# Editing a helical minibinder against a bacterial SIS domain protein

The target, a bacterial SIS domain-containing protein: MGNGGSAATASHMANDFNKLTIVPGQPRFKAIALTDNVPLMTAWGNDTAYENIFVEQLLNFLEPGDVVIGISTSGNSPNVLKALQVAREHGAVTVGFTGRDGGQLKHLVDHCILVPSDHIGQQEDMHMVLDHVIATTLRHLIEQVDRTS

The starting 78-residue binder: HRARIRRAHDEFHRNRPQLESEIVKYMLEPFDVPESDEGLSDDERELAAEIREMVKQVVRVIADLYDRWLFRNYGLPQ

Co-folded model of the target and the binder:
Amino acid sequence: MGNGGSAATASHMANDFNKLTIVPGQPRFKAIALTDNVPLMTAWGNDTAYENIFVEQLLNFLEPGDVVIGISTSGNSPNVLKALQVAREHGAVTVGFTGRDGGQLKHLVDHCILVPSDHIGQQEDMHMVLDHVIATTLRHLIEQVDRTS
Amino acid sequence: HRARIRRAHDEFHRNRPQLESEIVKYMLEPFDVPESDEGLSDDERELAAEIREMVKQVVRVIADLYDRWLFRNYGLPQ
Repeated sequence: MGNGGSAATASHMANDFNKLTIVPGQPRFKAIALTDNVPLMTAWGNDTAYENIFVEQLLNFLEPGDVVIGISTSGNSPNVLKALQVAREHGAVTVGFTGRDGGQLKHLVDHCILVPSDHIGQQEDMHMVLDHVIATTLRHLIEQVDRTS
Repeated sequence: HRARIRRAHDEFHRNRPQLESEIVKYMLEPFDVPESDEGLSDDERELAAEIREMVKQVVRVIADLYDRWLFRNYGLPQ
């Protein structure tokens, strides 16, 4: 989940986690981007507040032991922070992608990846690199499950 | 079947330091990040340390995702 460019990254991550990690004969990841259901985002934004657009969706899907990823270059996006707080309270693993400072987000999550740049464009570029590294590495590890036999 | 999966799990955790090095090469190859602090200015050393910390966090995320995938699908403990 995320706003602006970070919303596009979240949707791209869902694509990569659902498809790039496929190994024939192995179980699949099940990833959802909370940025993909635009009608649902706008309904919560219109009917309550923009800070609720992600957390309200989590309440429908979240299970203990799920992984929740929040993307915020500032680390201070209220809708991302609110969703990560609730995710932690429900026993999820929480992950943040931020800029150099990490904002409030770095204090809320189990893992915060700080991009060591002050430029928002570079932060957004690196968040996409993080997506590809993580997805590609997971595919490789899943492939090794068969090869270690 | 379970012995095979347990072995893959143990090899991953044993090899985490090598994985960190490989991630640096994959992610940061275009940026020519040095492998040691020798010959670096104080500002360059600080940036290199920030990058190394970033990579350690990436490996921790990968480890949690992989361990949870193993647990959900094969019942292996974390």

The site is largely hydrophobic. The binder's first helix lies along target Val129, Val133, Thr137 and Leu141. Its second runs from target Pro116 across the strand bearing His111 and Ile113 to a loop around Pro27.

All structures and outcomes here come from computation, with nothing measured experimentally. Each mutant is built on the best design so far, called the parent. Edits are always in the binder, and the residues it touches are the target's.

## The second helix and its partners

What happens with Arg60Lys, Tyr66Val and Tyr74Ile? Arg60 grazes target His111, Tyr66 rests on Leu141, and Tyr74 touches Pro27 and hydrogen-bonds to Gln26.

Result: Predicted binding is greatly reduced, and the binder cannot be placed reliably. Losing the aromatic rings plausibly matters more than exchanging one positive side chain for another.

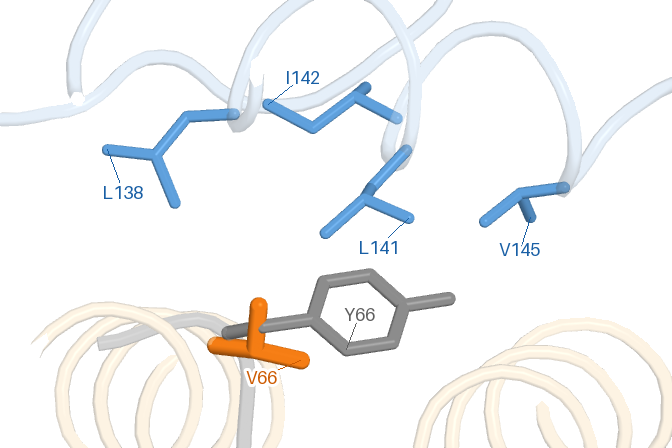
Tyr66Val, with the old side chain gray, the new one orange, and target Leu138, Leu141, Ile142 and Val145 blue. Dashes in these pictures mark polar contacts in a single prediction; the text follows the consensus of the predictions, so the two can differ.

How do Pro30Gln, Asp64Thr and Trp69Tyr fare? Pro30 has no lasting contact, and Asp64 hydrogen-bonds to target His111. Trp69 lies against Gln26, Pro27, Phe29 and Ile142, hydrogen-bonding to the Pro27 backbone.

Result: Predicted affinity increases greatly, and this mutant becomes the parent. Gln30 reaches target Met126, Thr64 moves onto Val93, and Tyr69 keeps the backbone bond. Binder Phe31 also gains Pro116 and Met126. Removing proline may let the first helix settle closer, though no edit can be credited alone.

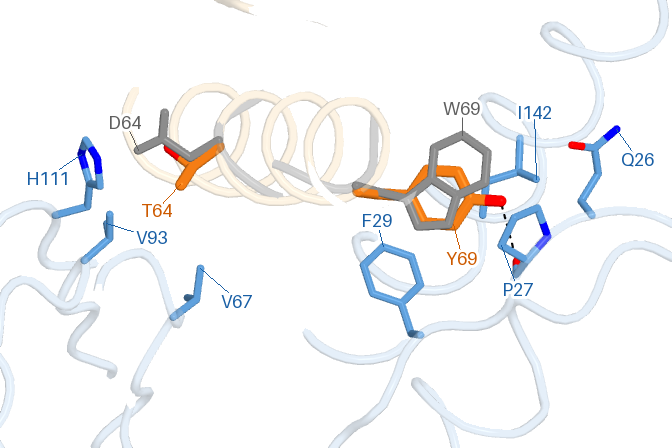
Trp69Tyr and Asp64Thr with target Pro27, Phe29, Val93, His111 and Ile142.

## Along both helices

What do Arg4Leu, Glu11Lys and Tyr26His do? Arg4 touches target Thr148 and Ser149, hydrogen-bonding to the Thr148 backbone. Glu11 brushes Thr148, and Tyr26 covers Val133.

Result: The combination is computed to be strongly unfavorable. Leu4 retains only Ser149, Lys11 and His26 have no stable partners, and binder Phe12, Leu19 and Ile23 lose contacts. Smaller, more polar histidine may cover the greasy target helix poorly.

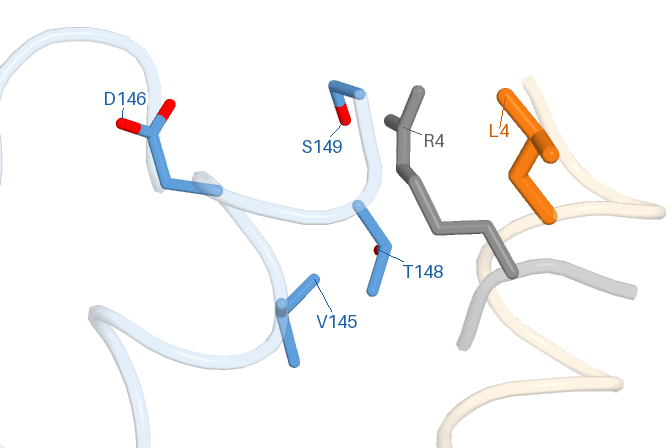
Arg4Leu beside target Val145, Asp146, Thr148 and Ser149.

What about Leu19Arg, Tyr69Asn and Tyr74Phe? Leu19 sits on target Thr137, while Tyr69 and Tyr74 hydrogen-bond to the Pro27 backbone and Gln26, respectively.

Result: Predicted affinity decreases sharply, with no dependable bound structure to inspect. Possible costs include a charge on the hydrophobic face, asparagine's short reach and the missing hydroxyl at position 74.

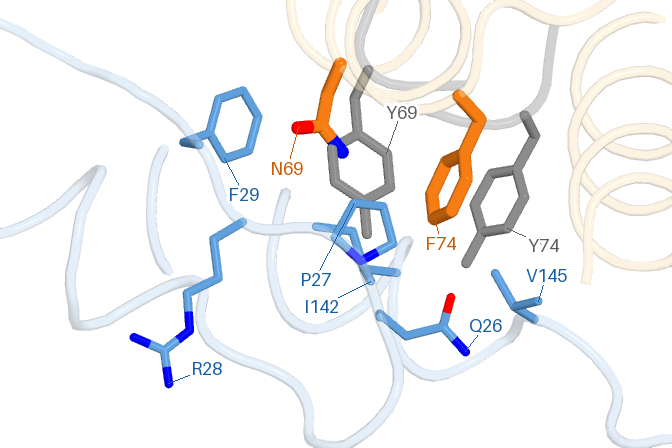
Tyr69Asn and Tyr74Phe with target Gln26, Pro27, Phe29 and Ile142.

How does the interface respond to Ile23Met, Phe31Tyr and Leu65Met? Ile23 touches target Val133, Phe31 spans Pro116 and Met126, and Leu65 nestles among Phe17, Val67 and Leu138.

Result: Predicted binding is much reduced. Met65 keeps leucine's partners and adds Ile134, but Met23 and Tyr31 only skim the target, and binder Ala8 loses Val145 and Thr148. The trouble therefore seems to lie along the first helix.

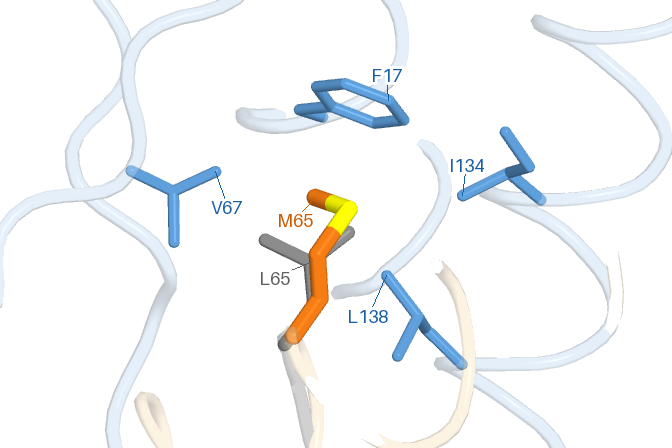
Leu65Met among target Phe17, Val67, Ile134 and Leu138.

What follows from Leu47Val, Gln57Asp and Tyr66His? Leu47 meets target Pro116, Gln57 meets Cys112, and Tyr66 lies across Leu141 and Val145.

Result: Predicted affinity decreases steeply. Val47 loses Pro116, His66 keeps only Leu141, and Asp57 sits against Ile113. Reduced hydrophobic coverage and a carboxylate beside a nonpolar side chain could both contribute.

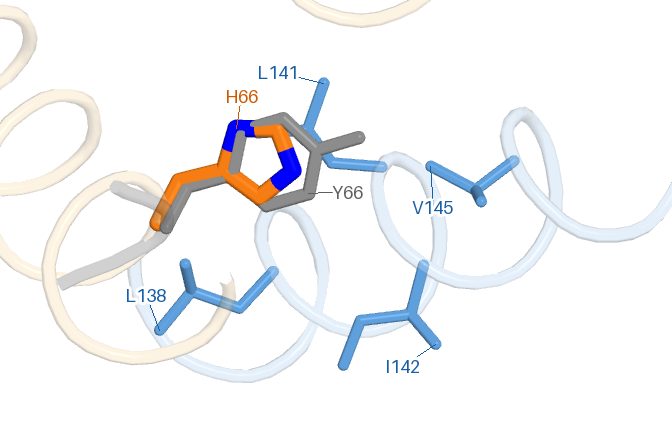
Tyr66His beside target Leu138, Leu141, Ile142 and Val145.

What is the effect of Arg7Gln, Gln57Val and Tyr69Arg? Arg7 hydrogen-bonds to the backbone of target Thr148, and Gln57 touches Cys112. Tyr69 bonds to the Pro27 backbone beside Phe29 and Ile142.

Result: Predicted binding is essentially unchanged, so the parent stays. Gln7 only grazes Thr148, while Val57 lies on His111 and Ile113. Arg69 preserves the backbone bond and touches Phe29 and Ile142, suggesting that a long hydrogen-bond donor can stand in for tyrosine.

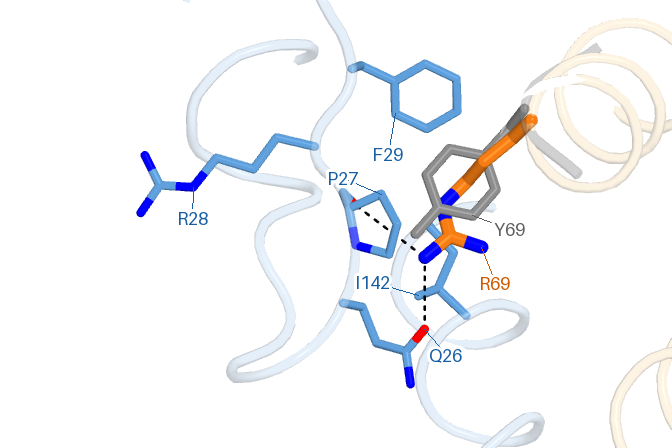
Tyr69Arg with target Gln26, Pro27, Phe29 and Ile142.

## The target's tail and the Pro116 patch

Where do Arg4His, Leu47Phe and Leu70Arg lead? Arg4 holds target Thr148 and Ser149, Leu47 rests on Pro116, and Leu70 brushes Val145.

Result: These edits are computed to be highly unfavorable. His4 keeps arginine's contacts, and Arg70 finds no regular partner. Phe47 adds target Met126, but binder Gln30 loses Met126 and Phe31 loses Pro116, so the new ring may crowd its neighbors.

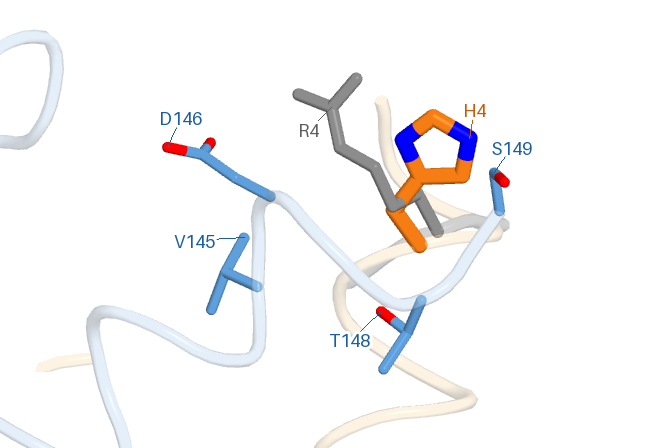
Arg4His near target Val145, Asp146, Thr148 and Ser149.

What comes of Phe12Ile, Ile51Lys and Leu70Ile? Phe12 leans on target Leu141, while Ile51 and Leu70 only just reach Pro116 and Val145, respectively.

Result: Predicted binding is greatly reduced. Ile12 contacts Gln144 and Val145 instead, binder Leu19 leaves Thr137, and Lys51 and Ile70 remain peripheral. The phenylalanine ring may help hold the first helix in register.

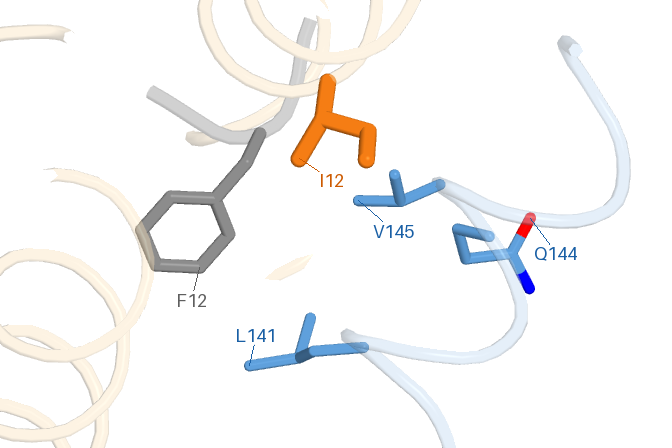
Phe12Ile with target Leu141, Gln144 and Val145, the old binder superimposed on the new pose.

How about Arg4His, Arg7Ser and Arg60Leu? Arg4 and Arg7 hydrogen-bond to the backbone of target Thr148, and Arg60 lies against His111.

Result: Predicted affinity is about the same, and the parent is retained. Those hydrogen bonds disappear, though His4 still touches Thr148 and Ser149, and Leu60 keeps His111. Bonds to the target's tail appear dispensable, and Arg4His alone probably does not explain the earlier loss.

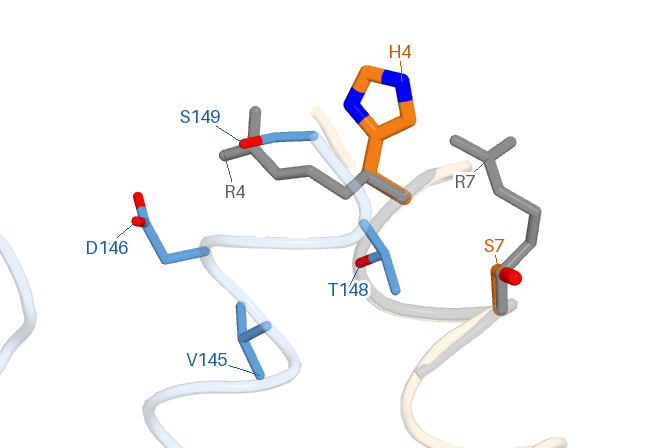
Arg4His and Arg7Ser beside target Asp146, Thr148 and Ser149.

## Around Met126 and the target's long helix

What changes with Tyr26Phe, Met27Leu and Gln57Thr? Tyr26 contacts target Val133, Met27 lies over Val129 and Leu130, and Gln57 touches Cys112.

Result: Predicted affinity decreases. Phe26 moves to Val129 and Leu27 to Met126, while binder Gln30 loses Met126 and Phe31 loses Pro116. Thr57 finds the same partners as valine, His111 and Ile113, making the rearranged first helix the likelier cause.

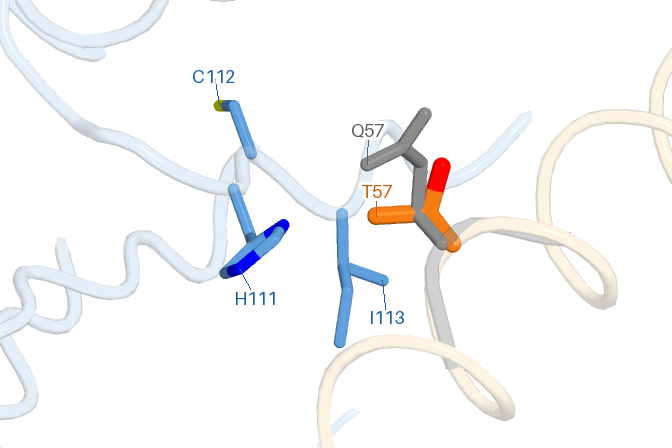
Gln57Thr against target His111, Cys112 and Ile113.

How do Arg7Glu, Ala8Ile and Phe31Tyr work out? Arg7 bonds to the backbone of target Thr148, Ala8 sits against Val145 and Thr148, and Phe31 bridges Pro116 and Met126.

Result: Predicted binding is reduced. Glu7 disengages, Ile8 adds Gln144, and Tyr31 keeps its partners, although binder Gln30 loses Met126. The contacts offer no clear explanation.

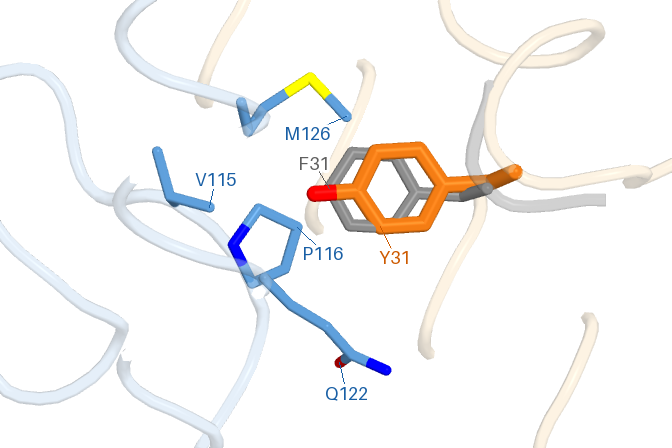
Phe31Tyr with target Val115, Pro116, Gln122 and Met126.

What do Ala8Pro, Phe31Val and Arg72Ile bring? Ala8 touches target Val145 and Thr148, Phe31 covers Pro116 and Met126, and Arg72 forms a salt bridge with Asp66.

Result: This mutant is computed to be very unfavorable. Pro8 merely brushes Asp146, Val31 retains only Met126, and the salt bridge vanishes. Proline may distort the helix, adding to the lost ring and charge pair.

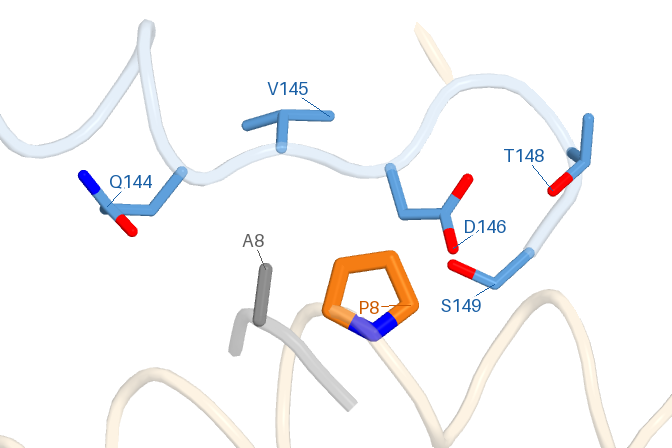
Ala8Pro near target Gln144, Val145, Asp146 and Thr148.

What happens with Phe31Ser, Tyr66Phe and Asn73Tyr? Phe31 spans target Pro116 and Met126, Tyr66 covers Leu141 and Val145, and Asn73 touches Pro27.

Result: Predicted affinity decreases greatly. Phe66 adds Ile142 and Tyr73 gains a hydrogen bond to the Arg28 backbone, but Ser31 scarcely reaches Met126 and binder Gln30 loses it. Uncovering that hydrophobic patch probably outweighs the added contacts.

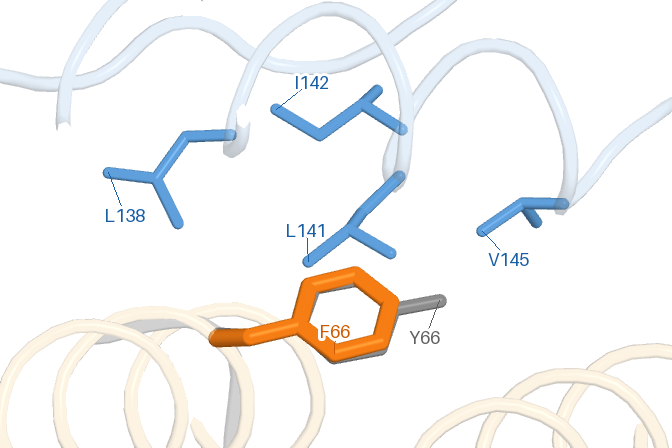
Tyr66Phe beside target Leu138, Leu141, Ile142 and Val145.

## The hydrophobic center

What is the outcome of Ile5Pro, Gln57Val and Leu65Val? Ile5 grazes target Val145, Gln57 touches Cys112, and Leu65 contacts Phe17, Val67 and Leu138.

Result: Predicted binding is improved, making this the new parent. Pro5 settles on Val145, Val57 lies on His111 and Ile113, and Val65 trades Phe17 for Phe29. Binder Arg4 releases the target's tail. Proline is generally easier to accommodate at a helix's start, and valine may suit these nonpolar surfaces. Gln57Val also appears in a neutral mutant, however, so the source of the gain is unresolved.

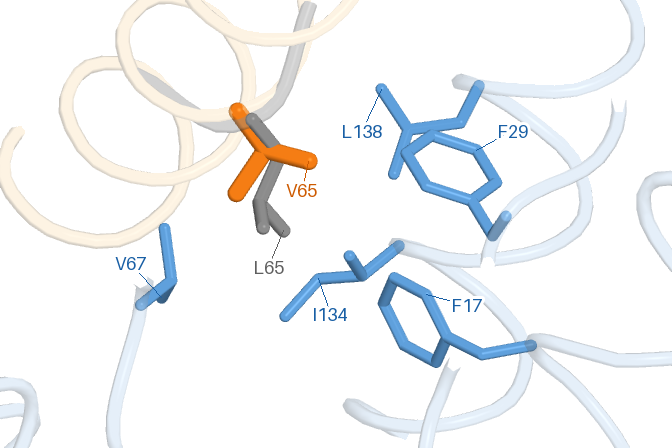
Leu65Val among target Phe17, Phe29, Val67 and Leu138.

How do Ala3Gln, Met54Phe and Tyr69Phe fare? Ala3 shares a backbone hydrogen bond with target Asp146. Met54 fits among Ile113, Leu114, Val115 and Leu130, and Tyr69 bonds to the Pro27 backbone.

Result: Predicted binding is sharply reduced, and the binder shifts position. Gln3 detaches, Phe54 keeps only Ile113 and Leu130, and Phe69 retains its packing without the hydrogen bond. A rigid ring may fit worse than flexible methionine, and the missing hydroxyl may loosen the hold on the loop.

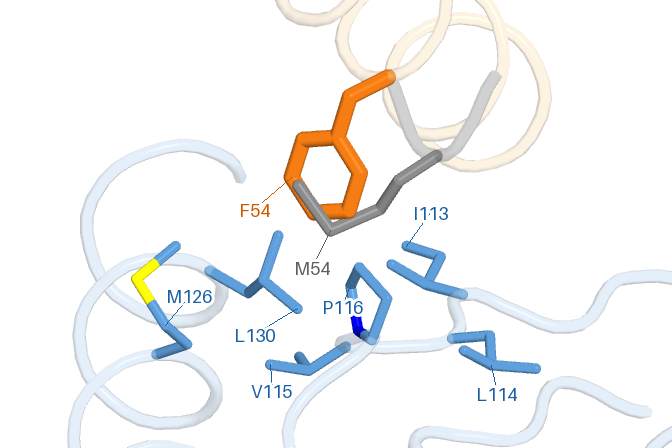
Met54Phe with target Ile113, Leu114, Val115 and Leu130.

## What this target wants from a binder

The best design carries Ile5Pro, Pro30Gln, Gln57Val, Asp64Thr, Leu65Val and Trp69Tyr, and its predicted binding is greatly improved over the start.

Its sequence: HRARPRRAHDEFHRNRPQLESEIVKYMLEQFDVPESDEGLSDDERELAAEIREMVKVVVRVIATVYDRYLFRNYGLPQ

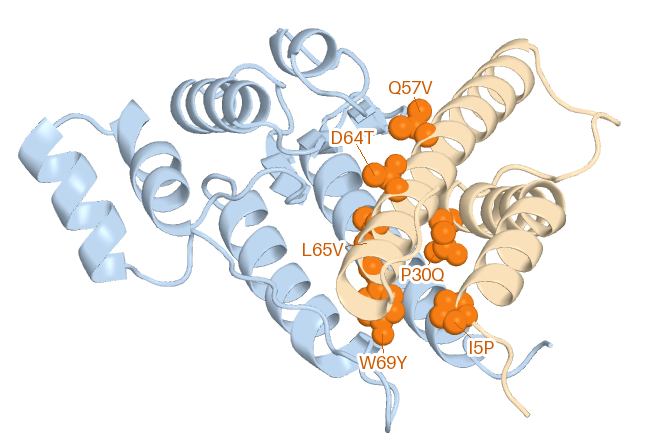
The final complex, with the target pale blue, the binder pale orange and side chains that differ from the start as orange spheres.

Because edits come in groups, single-position preferences are inferences. The predictions favor a continuous hydrophobic face: binder Phe12, Leu19, Ile23, Tyr26 and Met27 along the target helix, with Gln30, Phe31 and Leu47 covering the Pro116 and Met126 patch. In the center, they favor flexible Met54, compact side chains at 57, 64 and 65, and aromatic Tyr66 over target Leu141.

At the polar edge, they favor a long donor at binder position 69 that reaches the Pro27 backbone, along with Arg72 pairing with target Asp66 and Tyr74 bonding to Gln26. The binder's arginines at 4, 7 and 60 look replaceable.

The predictions argue against putting charges on the hydrophobic face, replacing Phe31, enlarging positions 47 or 54, or placing proline at position 8. Above all, they disfavor gaining a local contact at the cost of unseating the first helix.